The target was the eukaryotic 13 kDa ribonucleoprotein-associated protein.

Target sequence: MSAPNPKAFPLADAALTQQILDVVQQAANLRQLKKGANEATKTLNRGISEFIIMAADCEPIEILLHLPLLCEDKNVPYVFVPSRVALGRACGVSRPVIAASITTNDASAIKTQIYAVKDKIETLLI

Starting nanobody, numbered sequentially rather than by an antibody scheme: QVQLQESGGGLVQAGGSLRLSCTVSGRTSSDFLMGWFRQAAGKGREFVAAMDWSSGSAYHTDSVKGRFTISKDSAKNTMYLQMNSLKPEDTAVYYCAHWSLRLDGGRLVAVHNWGQGTQVTVSS

Computed backbone of the complex, before any changes:
């Protein structure tokens, strides 16, 4: 692993990364996940995103950087994880994924886990 | 310290075209993004298009892809949004945005600025 891209802020540490990827996998199984930068953008524009995950090893990373701005405008937490390959596996696909969105469902079986992750991400954004 | 001035909005018939402009002034880094967001009456602000200033790489949201084109003129410090095949649902206030990440005392800080907006109205 090369050094993390400084534009990938905030970057989750190893423990938070594993927690995020576990939630992503569960969200994919429950169909509470949208994959891809364009799909993530749509969820933010529609107001149905709980939080946004991006991959810090996206090249060029600038293709993601409208997402932090849109998230701040919508008051939606966002975070980078180190690997687009790991994010892709968590999303349930065999290709790399550079961005994903956990979508809102008030009746979700994983609502508590989603909110725990959101709280941790919000402390990183201060 | 960055100032953004939009222009080019107006009233246009469906199927028509407009070109929006955003002039950037003040202190900027050389490594920043610019983009267009829009806000329809009673709705939240939504992303339209963005461009990495140095490389010129551009990204458009799916609803405008193929109809809108973001571009720049570096000599004039101006970004453009060419809007073709306009539809009534494109009616909104369009905002220019400028943002970058800056290292401040060893800590990464996001810096962003918005213009005051320009109205685009597309009649049926």
């Amino acid at each position: 692993m090369s050094a993390p891209n400084p534009k990938a802020f905030p970057l989750a540490d190893a423990a938070l990364t594993q927690q995020i990827l576990d939630v992503v996998q569960q969200a994919a199984n429950l169909r509470q996940l949208k994959k891809g930068a364009n799909e993530a953008t749509k969820t933010l524009n529609r107001g149905i995103s709980e939080f946004i995950i991006m991959a810090a090893d996206c090249e060029p990373i600038e293709i993601l950087l409208h997402l932090p701005l849109l998230c701040e405008d919508k008051n939606v937490p966002y975070v980078f994880v180190p690997s687009r390959v790991a994010l892709g596996r968590a999303c349930g696909v065999s290709r790399p994924v550079i961005a994903a969105s956990i979508t809102t469902n008030d009746a979700s079986a994983i609502k508590t886990q989603i909110y725990a992750v959101k709280d941790k991400i919000e402390t990183l954004l201060i | 310290q960055v100032q953004l001035q939009e222009s080019g909005g107006g009233l246009v018939q469906a199927g028509g075209s407009l070109r929006l402009s955003c002039t950037v002034s003040g202190r900027t880094s050389s490594d920043f993004l610019m983009g267009w967001f829009r806000q329809a009456a009673g709705k939240g602000r939504e992303f339209v298009a963005a461009m990495d200033w140095s490389s010129g790489s551009a990204y458009h949201t799916d609803s405008v892809k193929g109809r809108f084109t973001i571009s720049k003129d570096s000599a004039k410090n101006t970004m453009y949004l060419q809007m073709n095949s306009l539809k009534p649902e494109d009616t909104a206030v369009y905002y220019c945005a400028h943002w970058s990440l800056r290292l401040d005392g060893g800590r990464l800080v996001a810096v962003h600025n918005w213009g005051q907006g320009t109205q685009v109205t597309v009649s049926s």

All structures and outcomes here were computed, and none was checked by experiment.

The first variant carried D31W and L33Y in CDR1 of the starting nanobody. Asp31 had formed a salt bridge with target Lys7, and Leu33 had rested against target Leu65. The modelled interface was much less stable than that of the template, meaning the best design so far, and the mutations were dropped. The variant could not be placed reliably on the target. Losing the charge pair or crowding the site with two aromatic rings could each have been responsible.

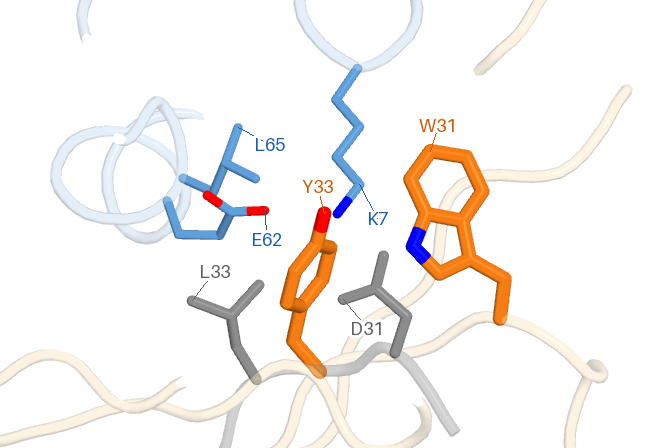
D31W and L33Y near target Lys7, Glu62 and Leu65, with old side chains in gray, new ones in orange and target residues in blue. Each close-up shows one of several predicted models, with close polar atoms joined by dashes; some don't hold up in repeat predictions, and the text doesn't count them.

L33P and L108W replaced the leucines that touched target Leu65 and, from CDR3, target Phe9. On this prediction, the pair would weaken binding, so the template stood. No dependable binding mode emerged. Proline may have strained the CDR1 backbone, or tryptophan may have been too large for its site.

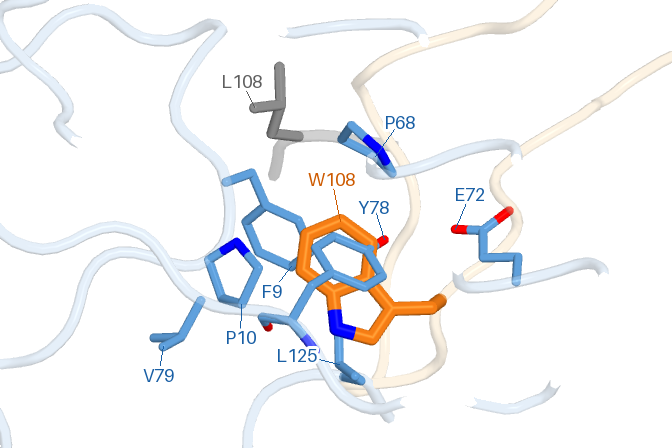
L108W, overlaid on the template's pose, near target Phe9, Pro10, Tyr78 and Leu125.

Y59K changed a CDR2 tyrosine that grazed target Ile63, and L101Q a CDR3 leucine lying against target Lys7. By the model's reckoning, this variant was a far weaker binder, and it was set aside. Its position on the target was uncertain, but both mutations put flexible polar groups where a ring or hydrocarbon had been, which may have made burial more costly.

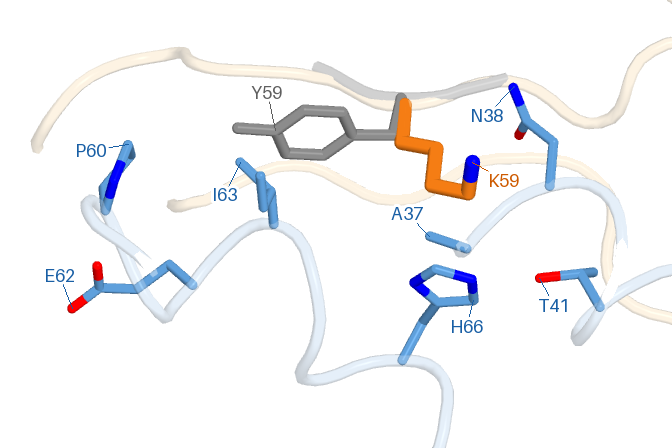
Y59K, overlaid on the template's pose, near target Asn38, Thr41, Ile63 and His66.

L103R and H112M both fell in CDR3. Leu103 had no lasting target contact, while His112 touched target Leu69 and hydrogen-bonded to target Glu72. The prediction flagged this variant as probably tighter, and it became the template. Arg103 also lacked a steady partner, whereas Met112 lay against both of the histidine's neighbours. The nanobody shifted, bringing Leu33, Phe37 and Ala50 onto target Leu69, Asp73 and His66, respectively, while framework Glu46 and Phe47 withdrew from the target's Thr41 and Asn45 patch. Flexible, nonpolar methionine plausibly suited the helix surface better than histidine, although its effect was not separated from that of Arg103.

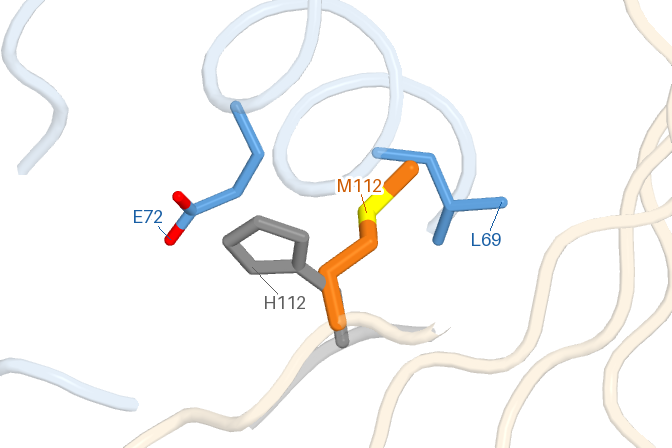
H112M beside target Leu69 and Glu72, with the earlier binder overlaid on the new pose.

In CDR2, A50L enlarged a residue touching target His66, and S55K replaced a serine that only brushed target Glu62. Affinity was predicted to be about the same, and the template was retained. Leu50 reached target Leu65 as well as His66, and Lys55 formed a salt bridge with target Glu62. Other contacts were lost, including Phe47 against target Leu70 and a hydrogen bond from Ser54 to target Lys7, so gains and losses may have cancelled.

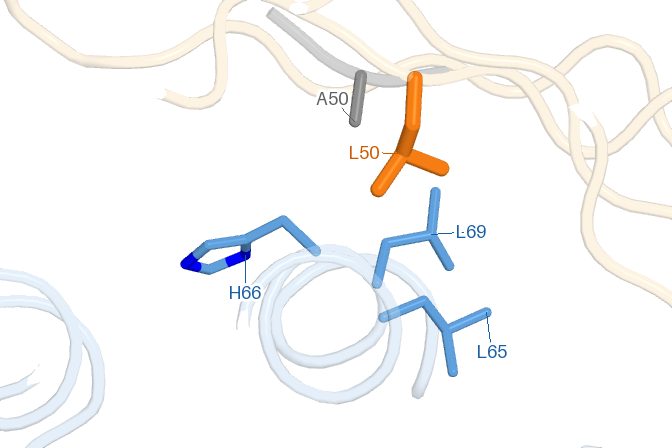
A50L among target Leu65, His66 and Leu69.

L108K and A110P altered two CDR3 residues lying on target Phe9, while M112H replaced the methionine on target Leu69 and Glu72. Predicted affinity fell sharply, and none was kept. Lys108 and Pro110 still met target Phe9, but His112 held only target Leu69, and hydrogen bonds from Ser54 and Arg107 disappeared. A charge in a nonpolar patch, a stiffened loop and the loss of methionine were all possible causes.

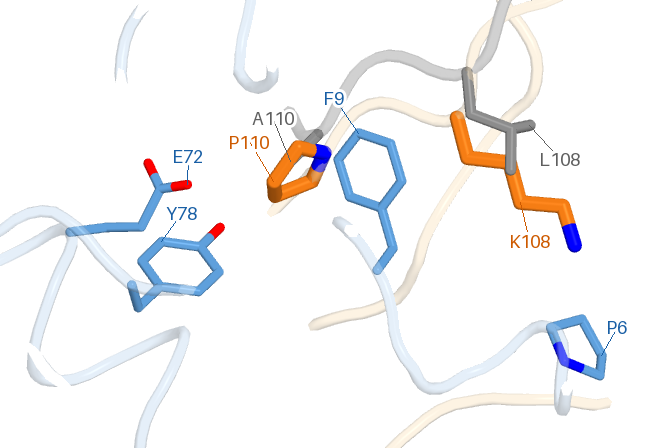
L108K and A110P near target Pro6, Phe9, Glu72 and Tyr78.

L101F and L108F exchanged two leucines that both contacted target Phe9 in this template. The computed interface was far less stable, and both leucines stayed. No trustworthy pose was found. Aromatic rings can stack favorably, but two additional rigid rings may not have fitted around the target's phenylalanine.

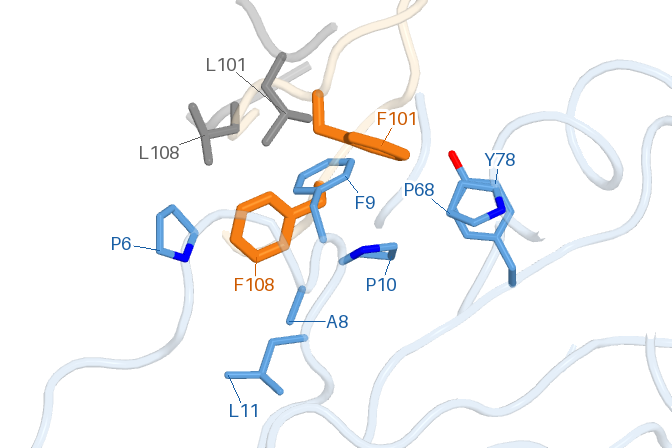
L101F and L108F, overlaid on the template's pose, near target Phe9, Pro10, Pro68 and Tyr78.

Y59I and L101P changed the residues then resting on target His66 and Phe9, respectively. On this prediction, binding would be weaker, so neither was adopted. Ile59 touched target Ile63 and His66, and Pro101 remained on target Phe9, but Phe47 lost target Leu70. With the local contacts preserved, the cause was unclear, though proline may have restricted the shape of CDR3.

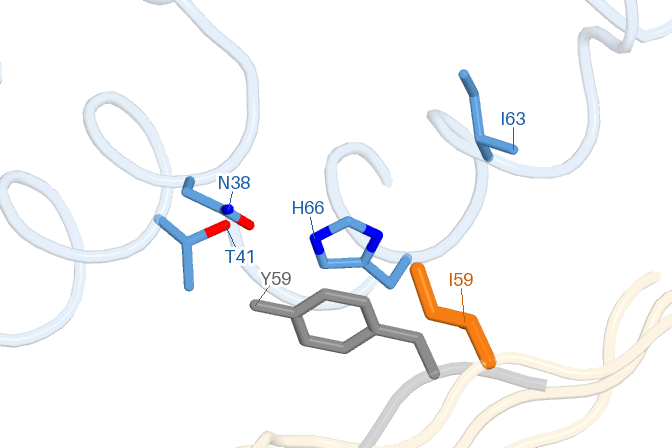
Y59I near target Asn38, Thr41, Ile63 and His66.

F32Y in CDR1 was combined with W99L and V111I in CDR3. Of the old residues, only Trp99 consistently touched the target, at Pro68, Leu69 and Glu72. By the model's reckoning, this variant was a far stronger binder, and it became the template. Leu99 kept the same three partners, Tyr32 and Ile111 made no steady target contact, and Leu33 lost target Leu69. The contacts alone did not explain the gain. Leucine may have fitted the helix more comfortably than bulky tryptophan, or the other mutations may have supported the loops from within.

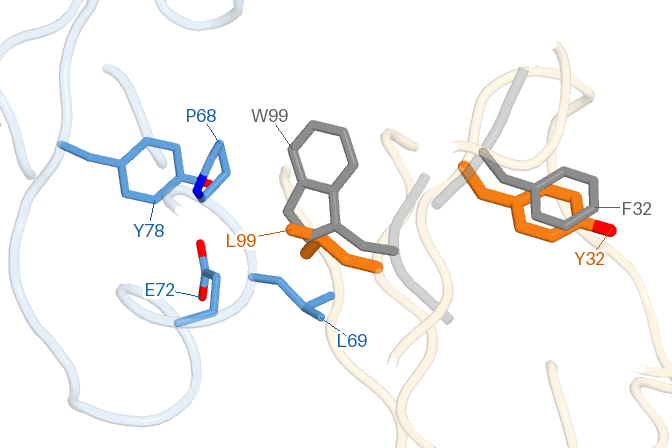
W99L and F32Y, shown with target Pro68, Leu69, Glu72 and Tyr78.

L33M and L99I were conservative changes to the leucine on target Leu65 and the leucine on target Pro68, Leu69 and Glu72. The prediction marked the variant as probably much looser, and it was discarded. It had no well-defined placement. Both positions remained hydrophobic, which suggested that shape mattered: methionine is longer than leucine, and isoleucine branches closer to the backbone.

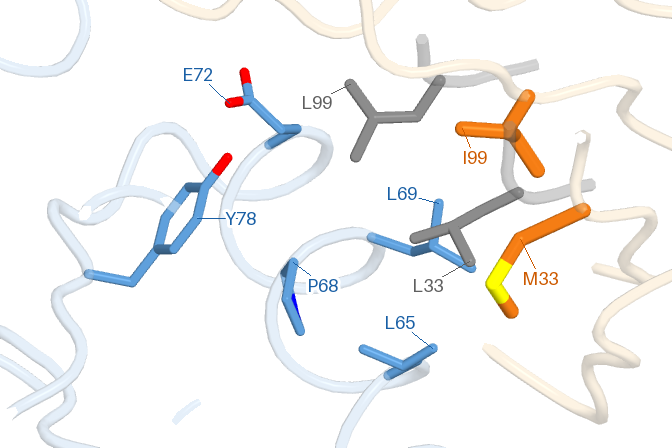
L33M and L99I near target Leu65, Pro68, Leu69 and Glu72.

G35R, S54E and R107K altered all three CDRs. Gly35 had skimmed target Leu69, Ser54 had hydrogen-bonded to target Lys7, and Arg107 had lain against target Ile126 and hydrogen-bonded to its backbone. The predicted outcome was a large loss of affinity, leaving the template unchanged. The new contacts could not be assigned. Arginine in a glycine's space beside a hydrophobic residue was one suspect, although either hydrogen bond might also have been disrupted.

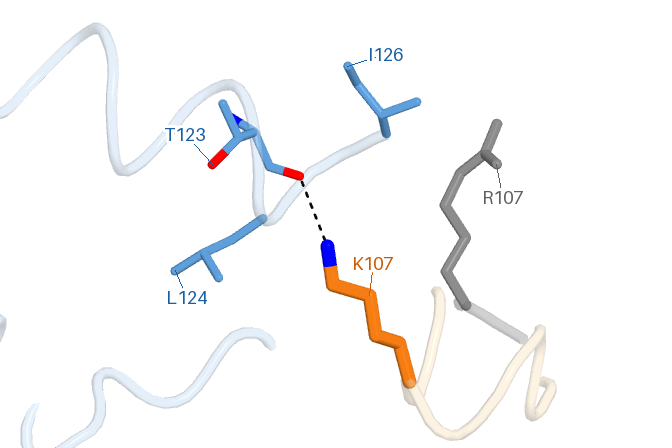
R107K near target Thr123, Leu124 and Ile126.

L99W, I111V and M112H restored three starting residues. Leu99 and Met112 had shared target Leu69 and Glu72, with Leu99 also on target Pro68, while Ile111 had no regular partner. Predicted affinity dropped steeply, and the reversions were rejected. Trp99 now lay against target Leu65, His66 and Leu69, hydrogen-bonding to the Leu65 backbone, and His112 touched only target Leu69. Neither reached target Glu72, and several CDR2 contacts vanished. This was consistent with leucine and methionine seating the nanobody better, without isolating either.

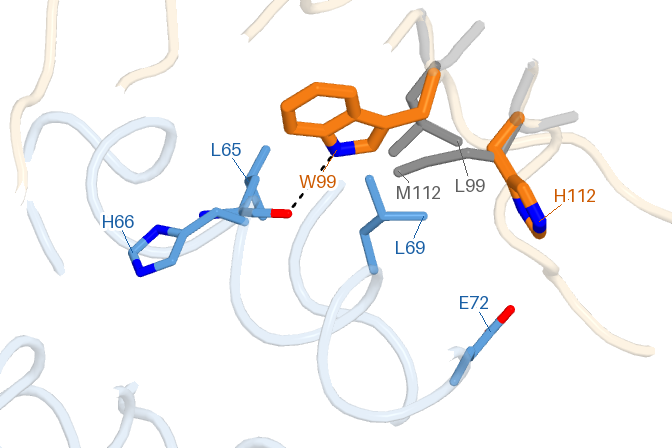
L99W and M112H near target Leu65, His66, Leu69 and Glu72, with the template overlaid on the new pose.

D52S, L99Y and L108A came next. Asp52 in CDR2 had formed a salt bridge with target Lys7 while touching target Leu65 and the like-charged Glu62. Leu99 had sat on target Pro68, Leu69 and Glu72, and Leu108 on target Phe9. The modelled interface was much less stable, so the template stood. Ser52 kept only target Glu62, Tyr99 added a hydrogen bond to target Tyr78, and Ala108 still touched target Phe9. The new bond apparently could not offset the lost salt bridge, the bulkier residue at 99 or the smaller one at 108.

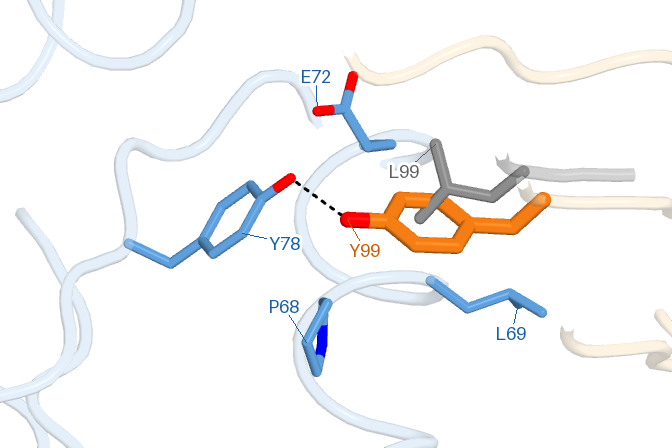
L99Y among target Pro68, Leu69, Glu72 and Tyr78.

D52Y and R107V replaced the aspartate paired with target Lys7 and the arginine holding target Ile126. On this prediction, they would make binding far weaker, and neither was kept. Tyr52 touched target Lys7, Glu62 and Leu65 without a salt bridge, and Val107 had no steady hold on the target. Any relief of repulsion from target Glu62 seemed to be outweighed by these losses.

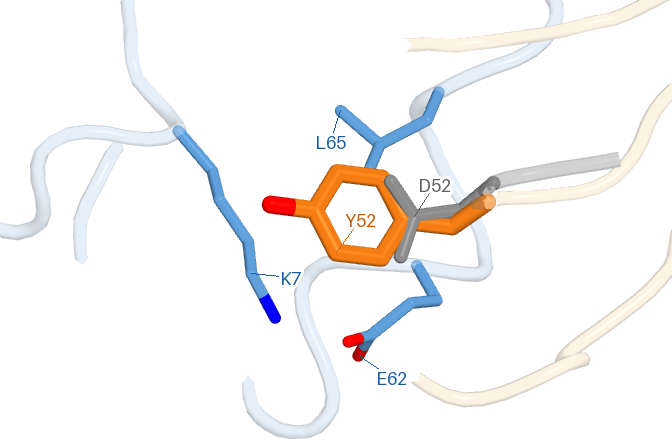
D52Y beside target Lys7, Glu62 and Leu65.

Y59R and L101S changed the tyrosine on target His66 and the leucine on target Phe9. The model rated this variant a much weaker binder, and it was dropped. It could not be positioned with any certainty. As with Y59K and L101Q, a positive charge at 59 accompanied a polar residue at 101, and either might have spoiled the packing against those target rings.

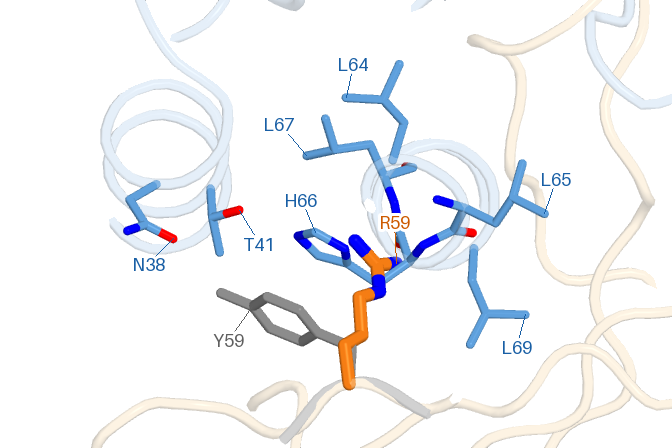
Y59R, overlaid on the template's pose, near target Asn38, Thr41 and His66.

D31E lengthened an acidic side chain in marginal contact with target Lys7, and L101V shortened the leucine on target Phe9. The prediction flagged the variant as probably tighter, and both were carried forward. Glu31 still only brushed target Lys7, and Val101 stayed on target Phe9, so the contacts offered no clear explanation. Valine may have fitted more neatly while remaining nonpolar and avoiding proline's backbone constraint, but Glu31 could also have contributed.

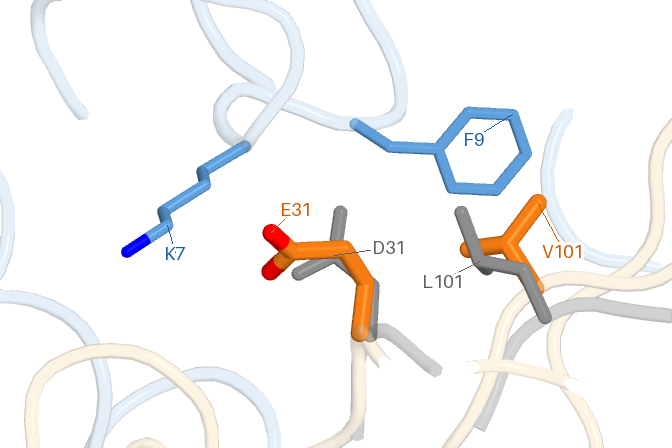
D31E and L101V with target Lys7 and Phe9.

That variant was the best overall, with a confidently modelled interface and predicted binding far stronger than at the start. It carried D31E, F32Y, W99L, L101V, L103R, V111I and H112M.

Final sequence: QVQLQESGGGLVQAGGSLRLSCTVSGRTSSEYLMGWFRQAAGKGREFVAAMDWSSGSAYHTDSVKGRFTISKDSAKNTMYLQMNSLKPEDTAVYYCAHLSVRRDGGRLVAIMNWGQGTQVTVSS

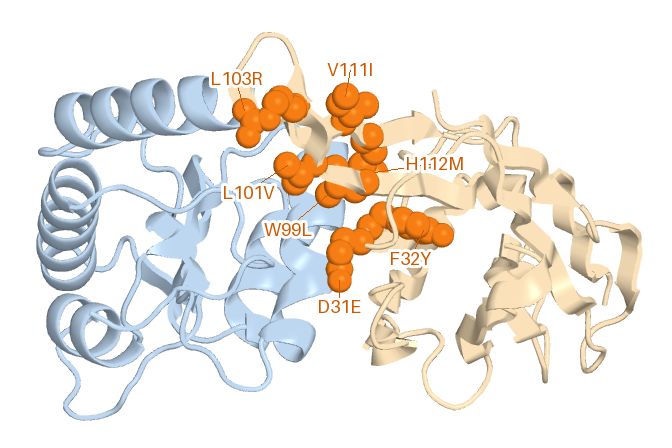
The whole final complex, with the target in pale blue, the binder in pale orange and side chains that differ from the start as orange spheres.

Taken together, the predictions favored a binder that covered the target's helical surface from Leu65 to Asp73 with well-fitted nonpolar side chains. Leu33, Leu99 and Met112 gathered around target Leu69 with framework Phe37, while Phe47, Ala50 and Tyr59 met target His66. A second patch, target Phe9, was best served by the aliphatic Val101, Leu108 and Ala110. Around these patches, the favored design kept Asp52 and Ser54 as polar partners for target Lys7, Arg45 in a salt bridge with target Asp73, and the long Arg107 against target Ile126.

The predictions disfavored variants with aromatic rings at binder positions 99, 101 or 108, polar residues facing target Phe9, positive charge at 59, histidine at 112, new loop prolines, or replacements for Leu33 or Asp52. Because mutations always came in groups, each preference remained an inference. Across the series, side-chain fit appeared to matter more for predicted affinity than an added hydrogen bond or salt bridge.